Substitutions in a nanobody against a Rubrobacteraceae SHSP domain protein

The site on this SHSP domain-containing protein from Rubrobacteraceae poses a mixed chemical problem. Two stretches of strand and their neighbouring helical turns present hydrophobic side chains and exposed backbone groups, with charged residues alongside. A binder has to cover the nonpolar surface while finding partners for the polar groups it shields from water.

The target sequence is: MSEMARMREYAERGGGQEEGRRTHATAWVPTTDIFAVGDDLVVRCELAGVGPDDVEISLSGGALTIDGERTGEPEASEYYARERYYGRFRRRLKLPEGIDGSRISARFENGLLEITVRGGVDHHEPESIRIEHAPSGARSIRTS

The starting nanobody is: EVQLVESGGGLVQAGGSLRLSCVASGITSGIDNMAWYRQPPGNERDWVATIIGKTGFDADSVKGRFTVSRDNAKNTLYLQMNSLEPEDTATYYCWDPLTKIWGQGTLVTVSS

Structure prediction before any mutation:
Amino acid sequence: MSEMARMREYAERGGGQEEGRRTHATAWVPTTDIFAVGDDLVVRCELAGVGPDDVEISLSGGALTIDGERTGEPEASEYYARERYYGRFRRRLKLPEGIDGSRISARFENGLLEITVRGGVDHHEPESIRIEHAPSGARSIRTS
Amino acid sequence: EVQLVESGGGLVQAGGSLRLSCVASGITSGIDNMAWYRQPPGNERDWVATIIGKTGFDADSVKGRFTVSRDNAKNTLYLQMNSLEPEDTATYYCWDPLTKIWGQGTLVTVSS
């Protein structure tokens, strides 16, 4: 407990550069890889403990947004390490223009959500495929 | 092996409603992602709607009129079609993009 509490206090003190790190509208950000397979864009999110019915995916304003909630936080009397985020989560990335639901497929397996965007790679403008900046580094102190 | 069976098609007057069903069998885990396509007479298959998790996406031609949904307990995908127009006449198919398996289709005819 004391070591965990001290690390959390340090993280909050050092990571105060982002407003809303604890706001009700903010959400934790799933660890995500984004990569190309030919012309297809693949978005792979680590969402262990999250089921398909707990995830919402939207396409709006040229962006793909993955929203949801991870429930089931243990009823612990005491934590000695506490690194997992629970509650609402959100990941957002910009997509090339013209992507609709006919190009989106997904699978959820082994705690990974993998979304494939057919034809989602723009080889002329690689920067058109970027995670919109949503820093949560103040809470993502990782010892490994 | 995944098999998809559509039902609920039929003849309906313009302005009417139908609810299509697609029952999936052979699934070893819950259905994450399914889609509806339709093939009008003499034309190619067109995308209609996709569901991923609980989120639906609709083609512009049906937006506001059709709603995709699913019931995981029954391994069933639904398409609620309202305000039907003669242009909606088609054979409707469900599609599993992961296994790339089509259903056999169900015919919807909308009369004016």

Residues are numbered sequentially along each chain, not by an antibody scheme. All structures and binding outcomes here are computational estimates, and none has been measured.

In the starting model, the binder's CDR2 meets both strands, CDR1 and CDR3 touch the one containing target Ala106, and framework Arg70 forms a salt bridge with target Asp53. Each step makes a substitution in the working design, meaning the best so far, and is judged against it.

Step 1. Thr50Val changes a CDR2 residue that hydrogen bonds to the backbone of target Gly101. The variant ranks far lower, and the model cannot place it reliably on the target. Valine has nearly the shape of threonine but carries a methyl in place of the hydroxyl, so the lost hydrogen bond is the likely cause.

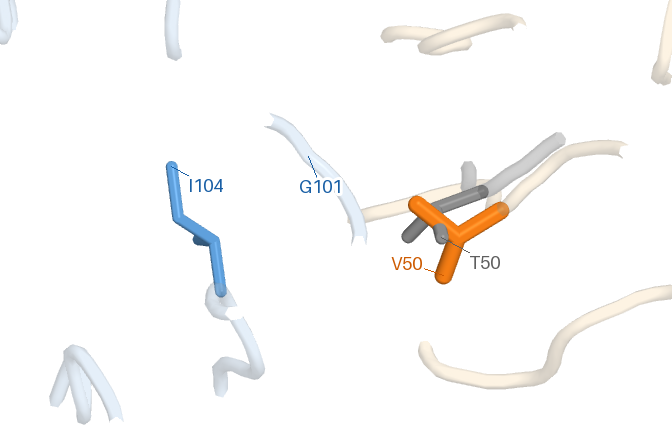
Thr50Val near target Gly101 and Ile104, with the old side chain in gray, the new one in orange and target residues in blue. Each close-up shows one of several predicted models, with close polar atoms joined by dashes; the description keeps to bonds found in a majority of the models.

Step 2. Ile52Met puts a longer, unbranched side chain in CDR2, where isoleucine rests against target Ile57, Ile104, Ser105 and Ala106. The predicted effect is strongly negative, and no dependable binding arrangement emerges. Since methionine is also hydrophobic, it is probably the compact, branched shape of isoleucine that suits this spot spanning the strands.

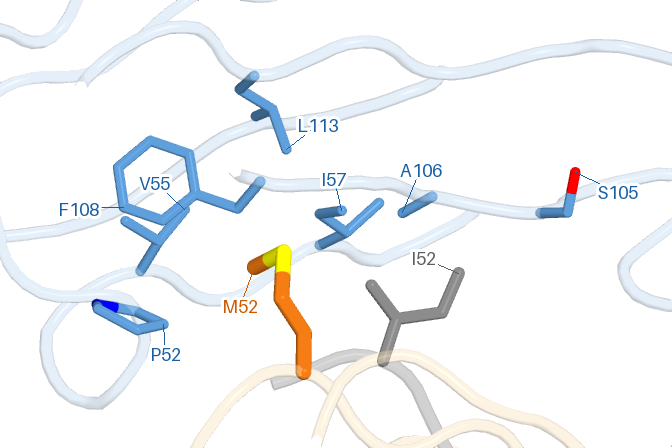
Ile52Met among target Pro52, Val55, Ile57, Ser105, Ala106, Phe108 and Leu113.

Step 3. In CDR1, Asn33Arg replaces a residue that touches target Ser105 and Ala106 and hydrogen bonds to the latter's backbone. This comes out far behind in the prediction, with its position on the target uncertain. A short amide is well suited to pairing with a nearby strand, and arginine may simply be too long to take over the role.

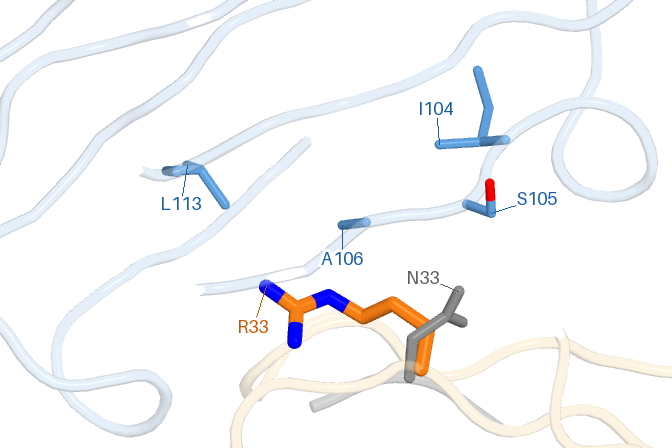
Asn33Arg overlaid on the earlier pose, with target Ile104, Ser105, Ala106 and Leu113.

Step 4. Ile52Thr keeps the branching of the binder residue that lies against target Ile57 and Ile104 through Ala106, but makes it smaller and more polar. By the model, the variant is much less likely to bind, and it has no settled placement. Threonine presumably covers less of the nonpolar patch while bringing a hydroxyl into it.

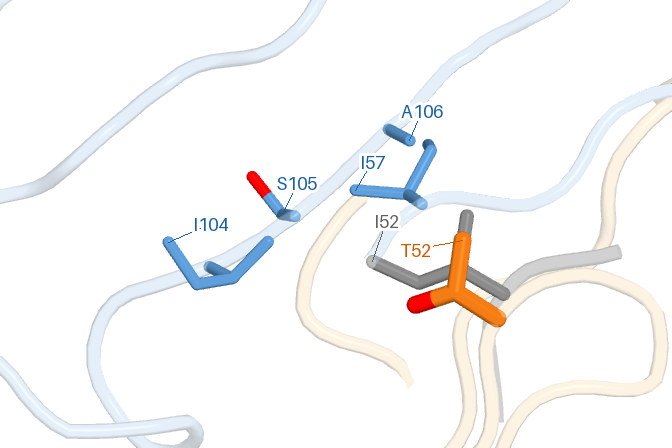
Ile52Thr beside target Ile57, Ile104, Ser105 and Ala106.

Step 5. Phe57Lys exchanges a CDR2 aromatic ring, which covers target Ile57, Ser58, Leu59 and Gly101, for a flexible, charged chain. The substitution is predicted to be very harmful, leaving no trustworthy complex to inspect. Lysine lacks the ring's broad face, and burying its charge beside the target's aliphatic side chains would probably be costly.

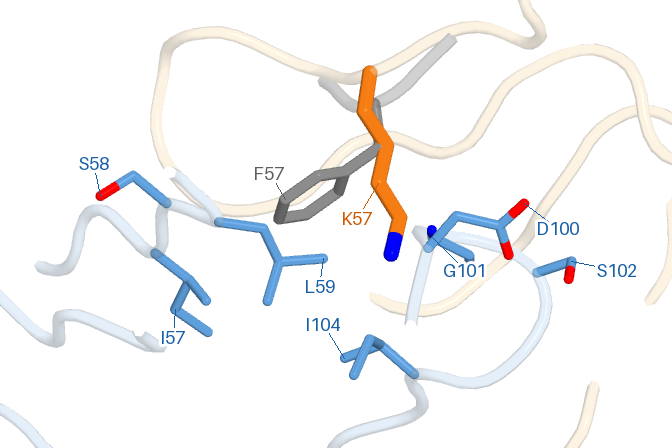
Phe57Lys superimposed on the earlier pose, with target residues including Ile57, Ser58, Leu59 and Gly101.

Step 6. Leu98Phe enlarges the CDR3 residue that leans on target Arg107. The variant ranks higher and becomes the working design. Phenylalanine meets the same arginine, so the partner is unchanged. A flat aromatic ring may offer a better surface for arginine's long chain and guanidinium group, although the contacts alone do not establish this.

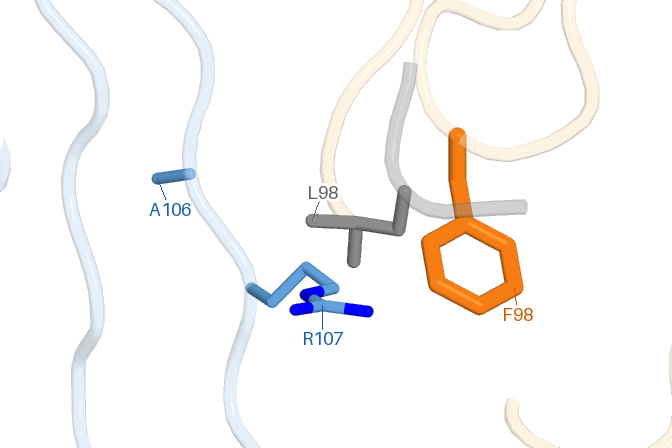
Leu98Phe next to target Ala106 and Arg107.

Step 7. Ile52Phe introduces a ring where the binder's isoleucine now touches target Phe108 as well as Ile57, Ile104, Ser105 and Ala106. It falls far behind in the prediction, and the model finds no convincing way to dock it. The space between the partners is likely too confined for a rigid ring, however hydrophobic.

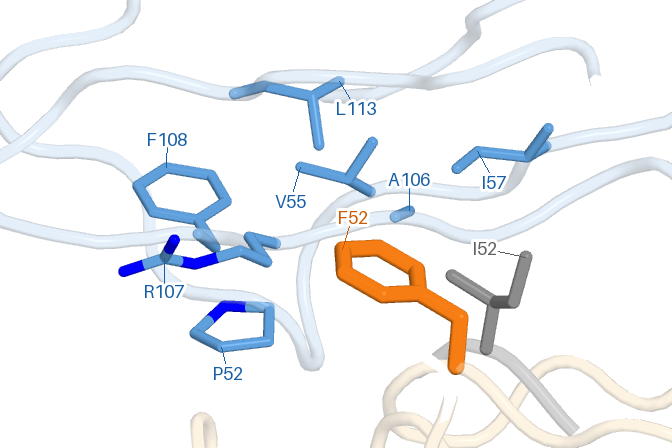
Ile52Phe with target Pro52, Val55, Ile57, Ala106, Arg107, Phe108 and Leu113.

Step 8. Lys54Pro alters a CDR2 residue that only grazes target Pro52, Asp53 and Val55. The predicted effect is negative. Proline brushes the same residues and target Glu56, so the contacts say little about why. It may constrain the loop unfavorably, or the loss of a positive charge near the target's acidic residues may matter.

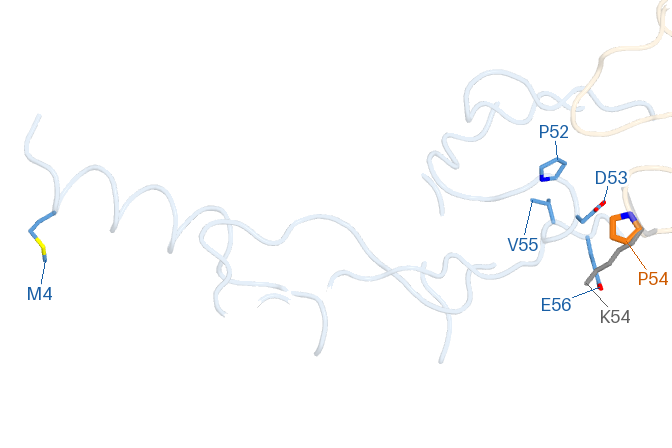
Lys54Pro near target Met4, Pro52, Asp53, Val55 and Glu56.

Step 9. With Ile52Pro, a side chain that closes back onto its own backbone replaces the binder's contact with target Ile57, Ile104 through Ala106, and Phe108. This ranks far below the working design and yields no reliable complex. Proline probably cannot reach across the same patch, and it could also distort the start of CDR2.

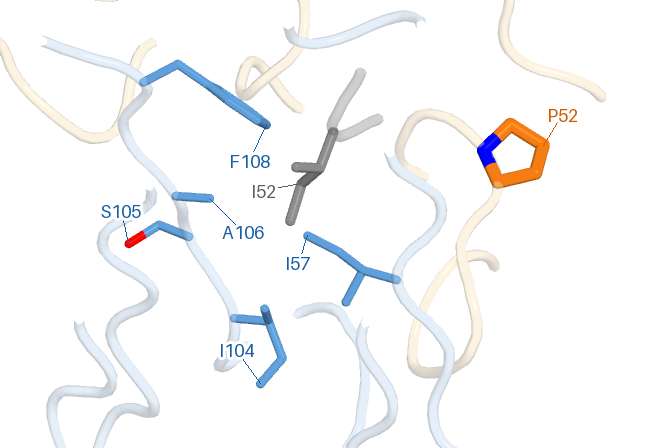
Ile52Pro laid over the earlier pose, with target Ile57, Ile104, Ser105, Ala106 and Phe108.

Step 10. Lys54Asn places a short, neutral amide where the binder's lysine skims target Pro52, Asp53 and Val55. The model makes this variant much less likely to bind. Asparagine does form a hydrogen bond to the backbone of target Asp53, so the contacts do not explain the drop. As with proline, removing the positive charge beside an acidic stretch is a plausible contributor.

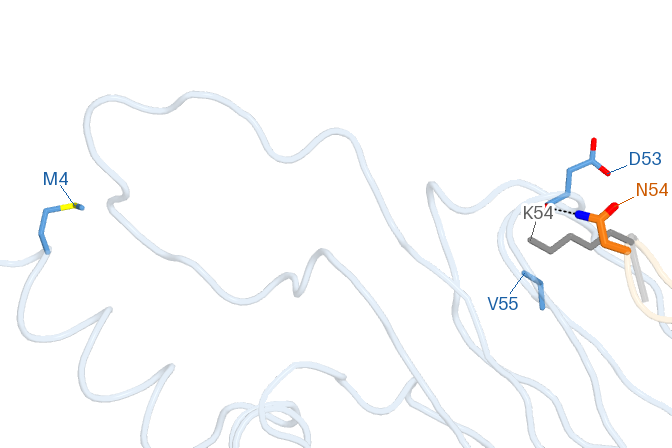
Lys54Asn alongside target Met4, Asp53 and Val55.

Step 11. Thr55Tyr changes a CDR2 residue that both sits against target Ile57 and hydrogen bonds to its backbone. The predicted effect is large and negative, and the binder's placement becomes uncertain. Tyrosine retains a hydroxyl but holds it at the far end of a bulky ring, probably well beyond where the target strand can use it.

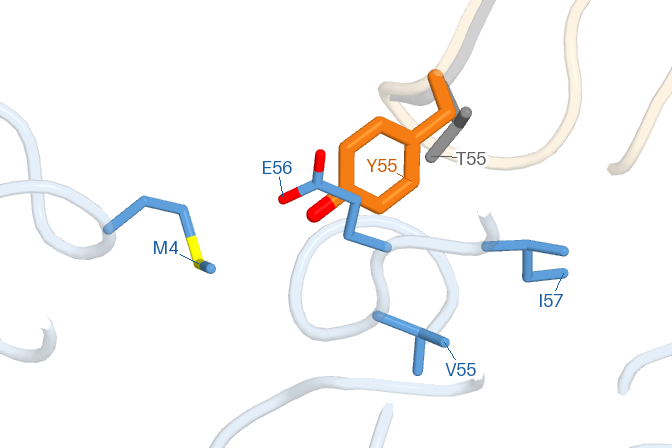
Thr55Tyr overlaid on the earlier pose, with target Met4, Val55, Glu56 and Ile57.

Step 12. Thr50Asp puts a carboxylate at the binder position that hydrogen bonds to the backbone of target Gly101. It is predicted to be very harmful, with no well-defined complex. Charged aspartate, like valine, has no side-chain hydrogen bond donor, which suggests that this position needs the hydroxyl itself. Burying a charge could add to the cost.

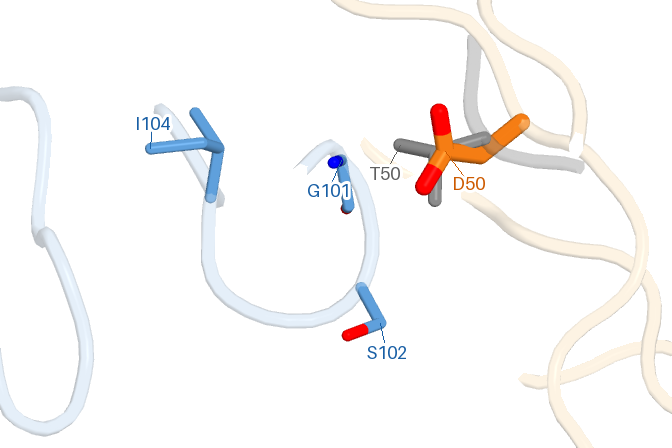
Thr50Asp superimposed on the earlier pose, with target Gly101, Ser102 and Ile104.

Step 13. Thr55Ser removes a methyl group from the binder residue that touches target Ile57 and bonds to its backbone. The variant comes out ahead in the prediction and is carried forward, together with Leu98Phe. Serine keeps both interactions, and binder Lys54 now settles against target Asp53. Losing the methyl may let the loop lie closer to the strand while preserving the hydrogen bond.

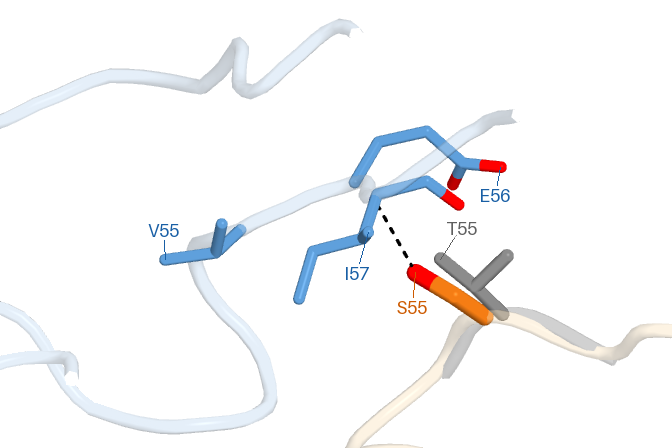
Thr55Ser beside target Val55, Glu56 and Ile57.

Step 14. Phe98Leu restores the original CDR3 residue where the ring now rests on target Ala106 and Arg107. The ranking is essentially unchanged, and the working design keeps phenylalanine. Leucine makes only glancing contact with those residues, while binder Asp32 gains contact with target Phe108 and binder Lys54 loses its packing against target Val55. These shifts may offset each other, and the ring's earlier advantage seems to depend on the rest of the design.

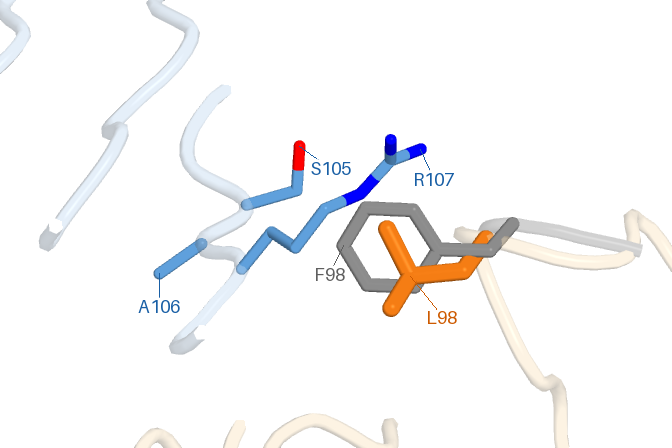
Phe98Leu with target Ser105, Ala106 and Arg107.

Step 15. Ser55Arg brings a long, positive side chain to the point where the binder's serine touches target Ile57 and bonds to its backbone. It ranks far lower. Arginine instead forms a salt bridge with target Glu56, and the binder shifts: its Asp32 leaves target Pro52, and its Ile52 loses target Ser105 and Phe108. The new charge pair apparently cannot repay the lost backbone bond and disturbed packing.

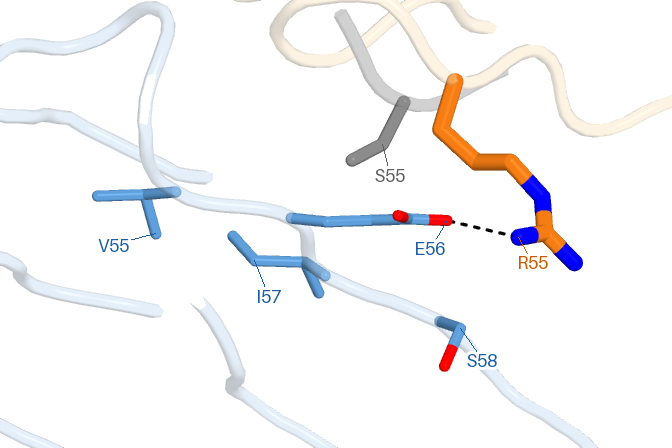
Ser55Arg near target Val55, Glu56, Ile57 and Ser58.

Step 16. Ile52Ser leaves a small polar group at the binder position that spans target Ile57, Ile104 through Ala106, and Phe108. Binding is much less likely, by the model, which cannot settle on an orientation. Serine probably leaves the hydrophobic patch unfilled. Taken with the other replacements here, this points to a need for both nonpolar character and a close match in shape.

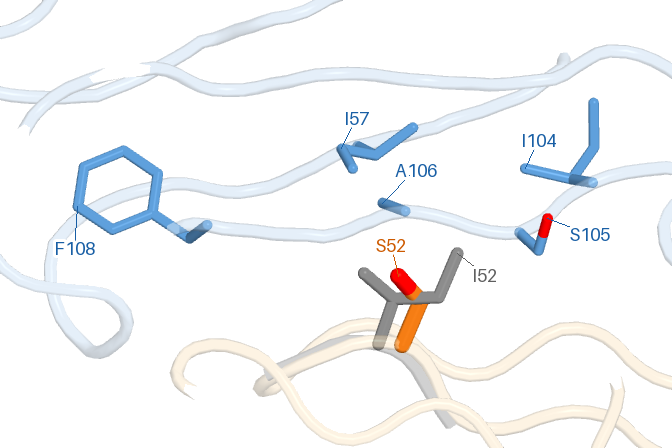
Ile52Ser among target Ile57, Ile104, Ser105, Ala106 and Phe108.

Step 17. Ser55Leu offers target Ile57 a hydrophobic neighbour in place of the serine that touches it and bonds to its backbone. The variant comes out far behind in the prediction, without a credible docked structure. Leucine has no hydroxyl and, like tyrosine and arginine, is probably too large for a position so close to the strand.

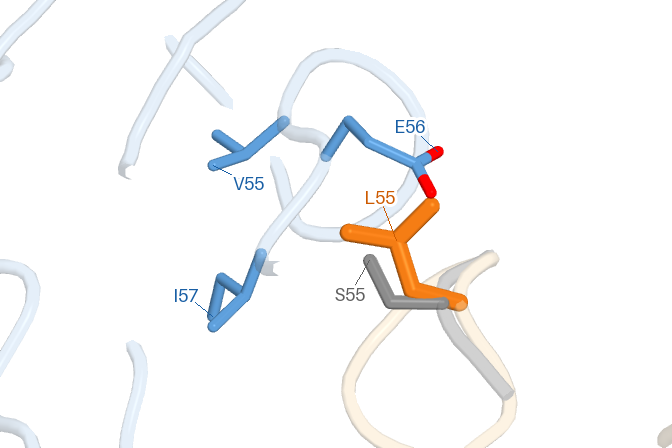
Ser55Leu laid over the earlier pose, with target Val55, Glu56 and Ile57.

The best design overall is Thr55Ser + Leu98Phe. It ranks far higher than the starting nanobody, and its interface is predicted with confidence.

Its sequence is: EVQLVESGGGLVQAGGSLRLSCVASGITSGIDNMAWYRQPPGNERDWVATIIGKSGFDADSVKGRFTVSRDNAKNTLYLQMNSLEPEDTATYYCWDPFTKIWGQGTLVTVSS

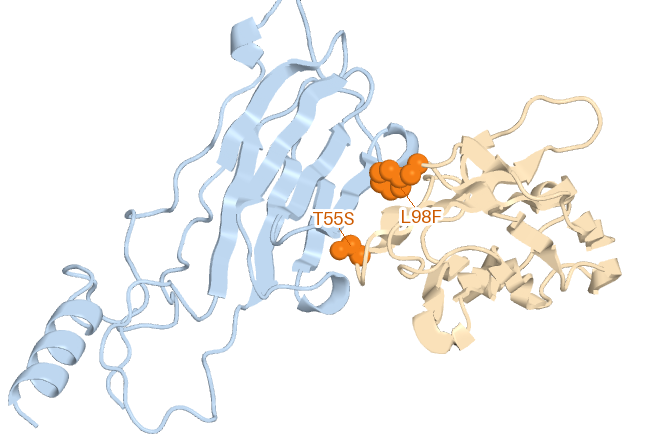
The whole final complex, with the target in pale blue, the binder in pale orange and the side chains of Thr55Ser + Leu98Phe as orange spheres.

Against this target, the predictions favor a closely fitted hydrophobic centre flanked by hydrogen bonds to backbone. Binder Ile52 supplies the centre, reaching from target Ile57 to Ile104 and Phe108, and it outranks every longer, bulkier, smaller or more polar replacement tried. Binder Phe57 extends the nonpolar cover toward target Leu59. Around them, short, neutral, polar side chains are preferred: binder Asn33, Thr50 and Ser55 bond to the backbone of target Ala106, Gly101 and Ile57, respectively.

At the rim, the predictions favor lysine at binder position 54, beside target Asp53 and Glu56. Phenylalanine at binder position 98 suits target Arg107, though leucine does about as well once Ser55 is present. Binder Asp32, Trp47, Arg70 and Pro97 also contact the target, but their importance is untested.

The changes to avoid, by the model, are reshaping binder Ile52, adding bulk at position 55, removing the hydroxyl at 50, and putting a long, charged side chain at 33 or 57. A new hydrogen bond or salt bridge does not by itself improve predicted binding, and it has to be weighed against what the old residue contributed and how the rest of the interface moves.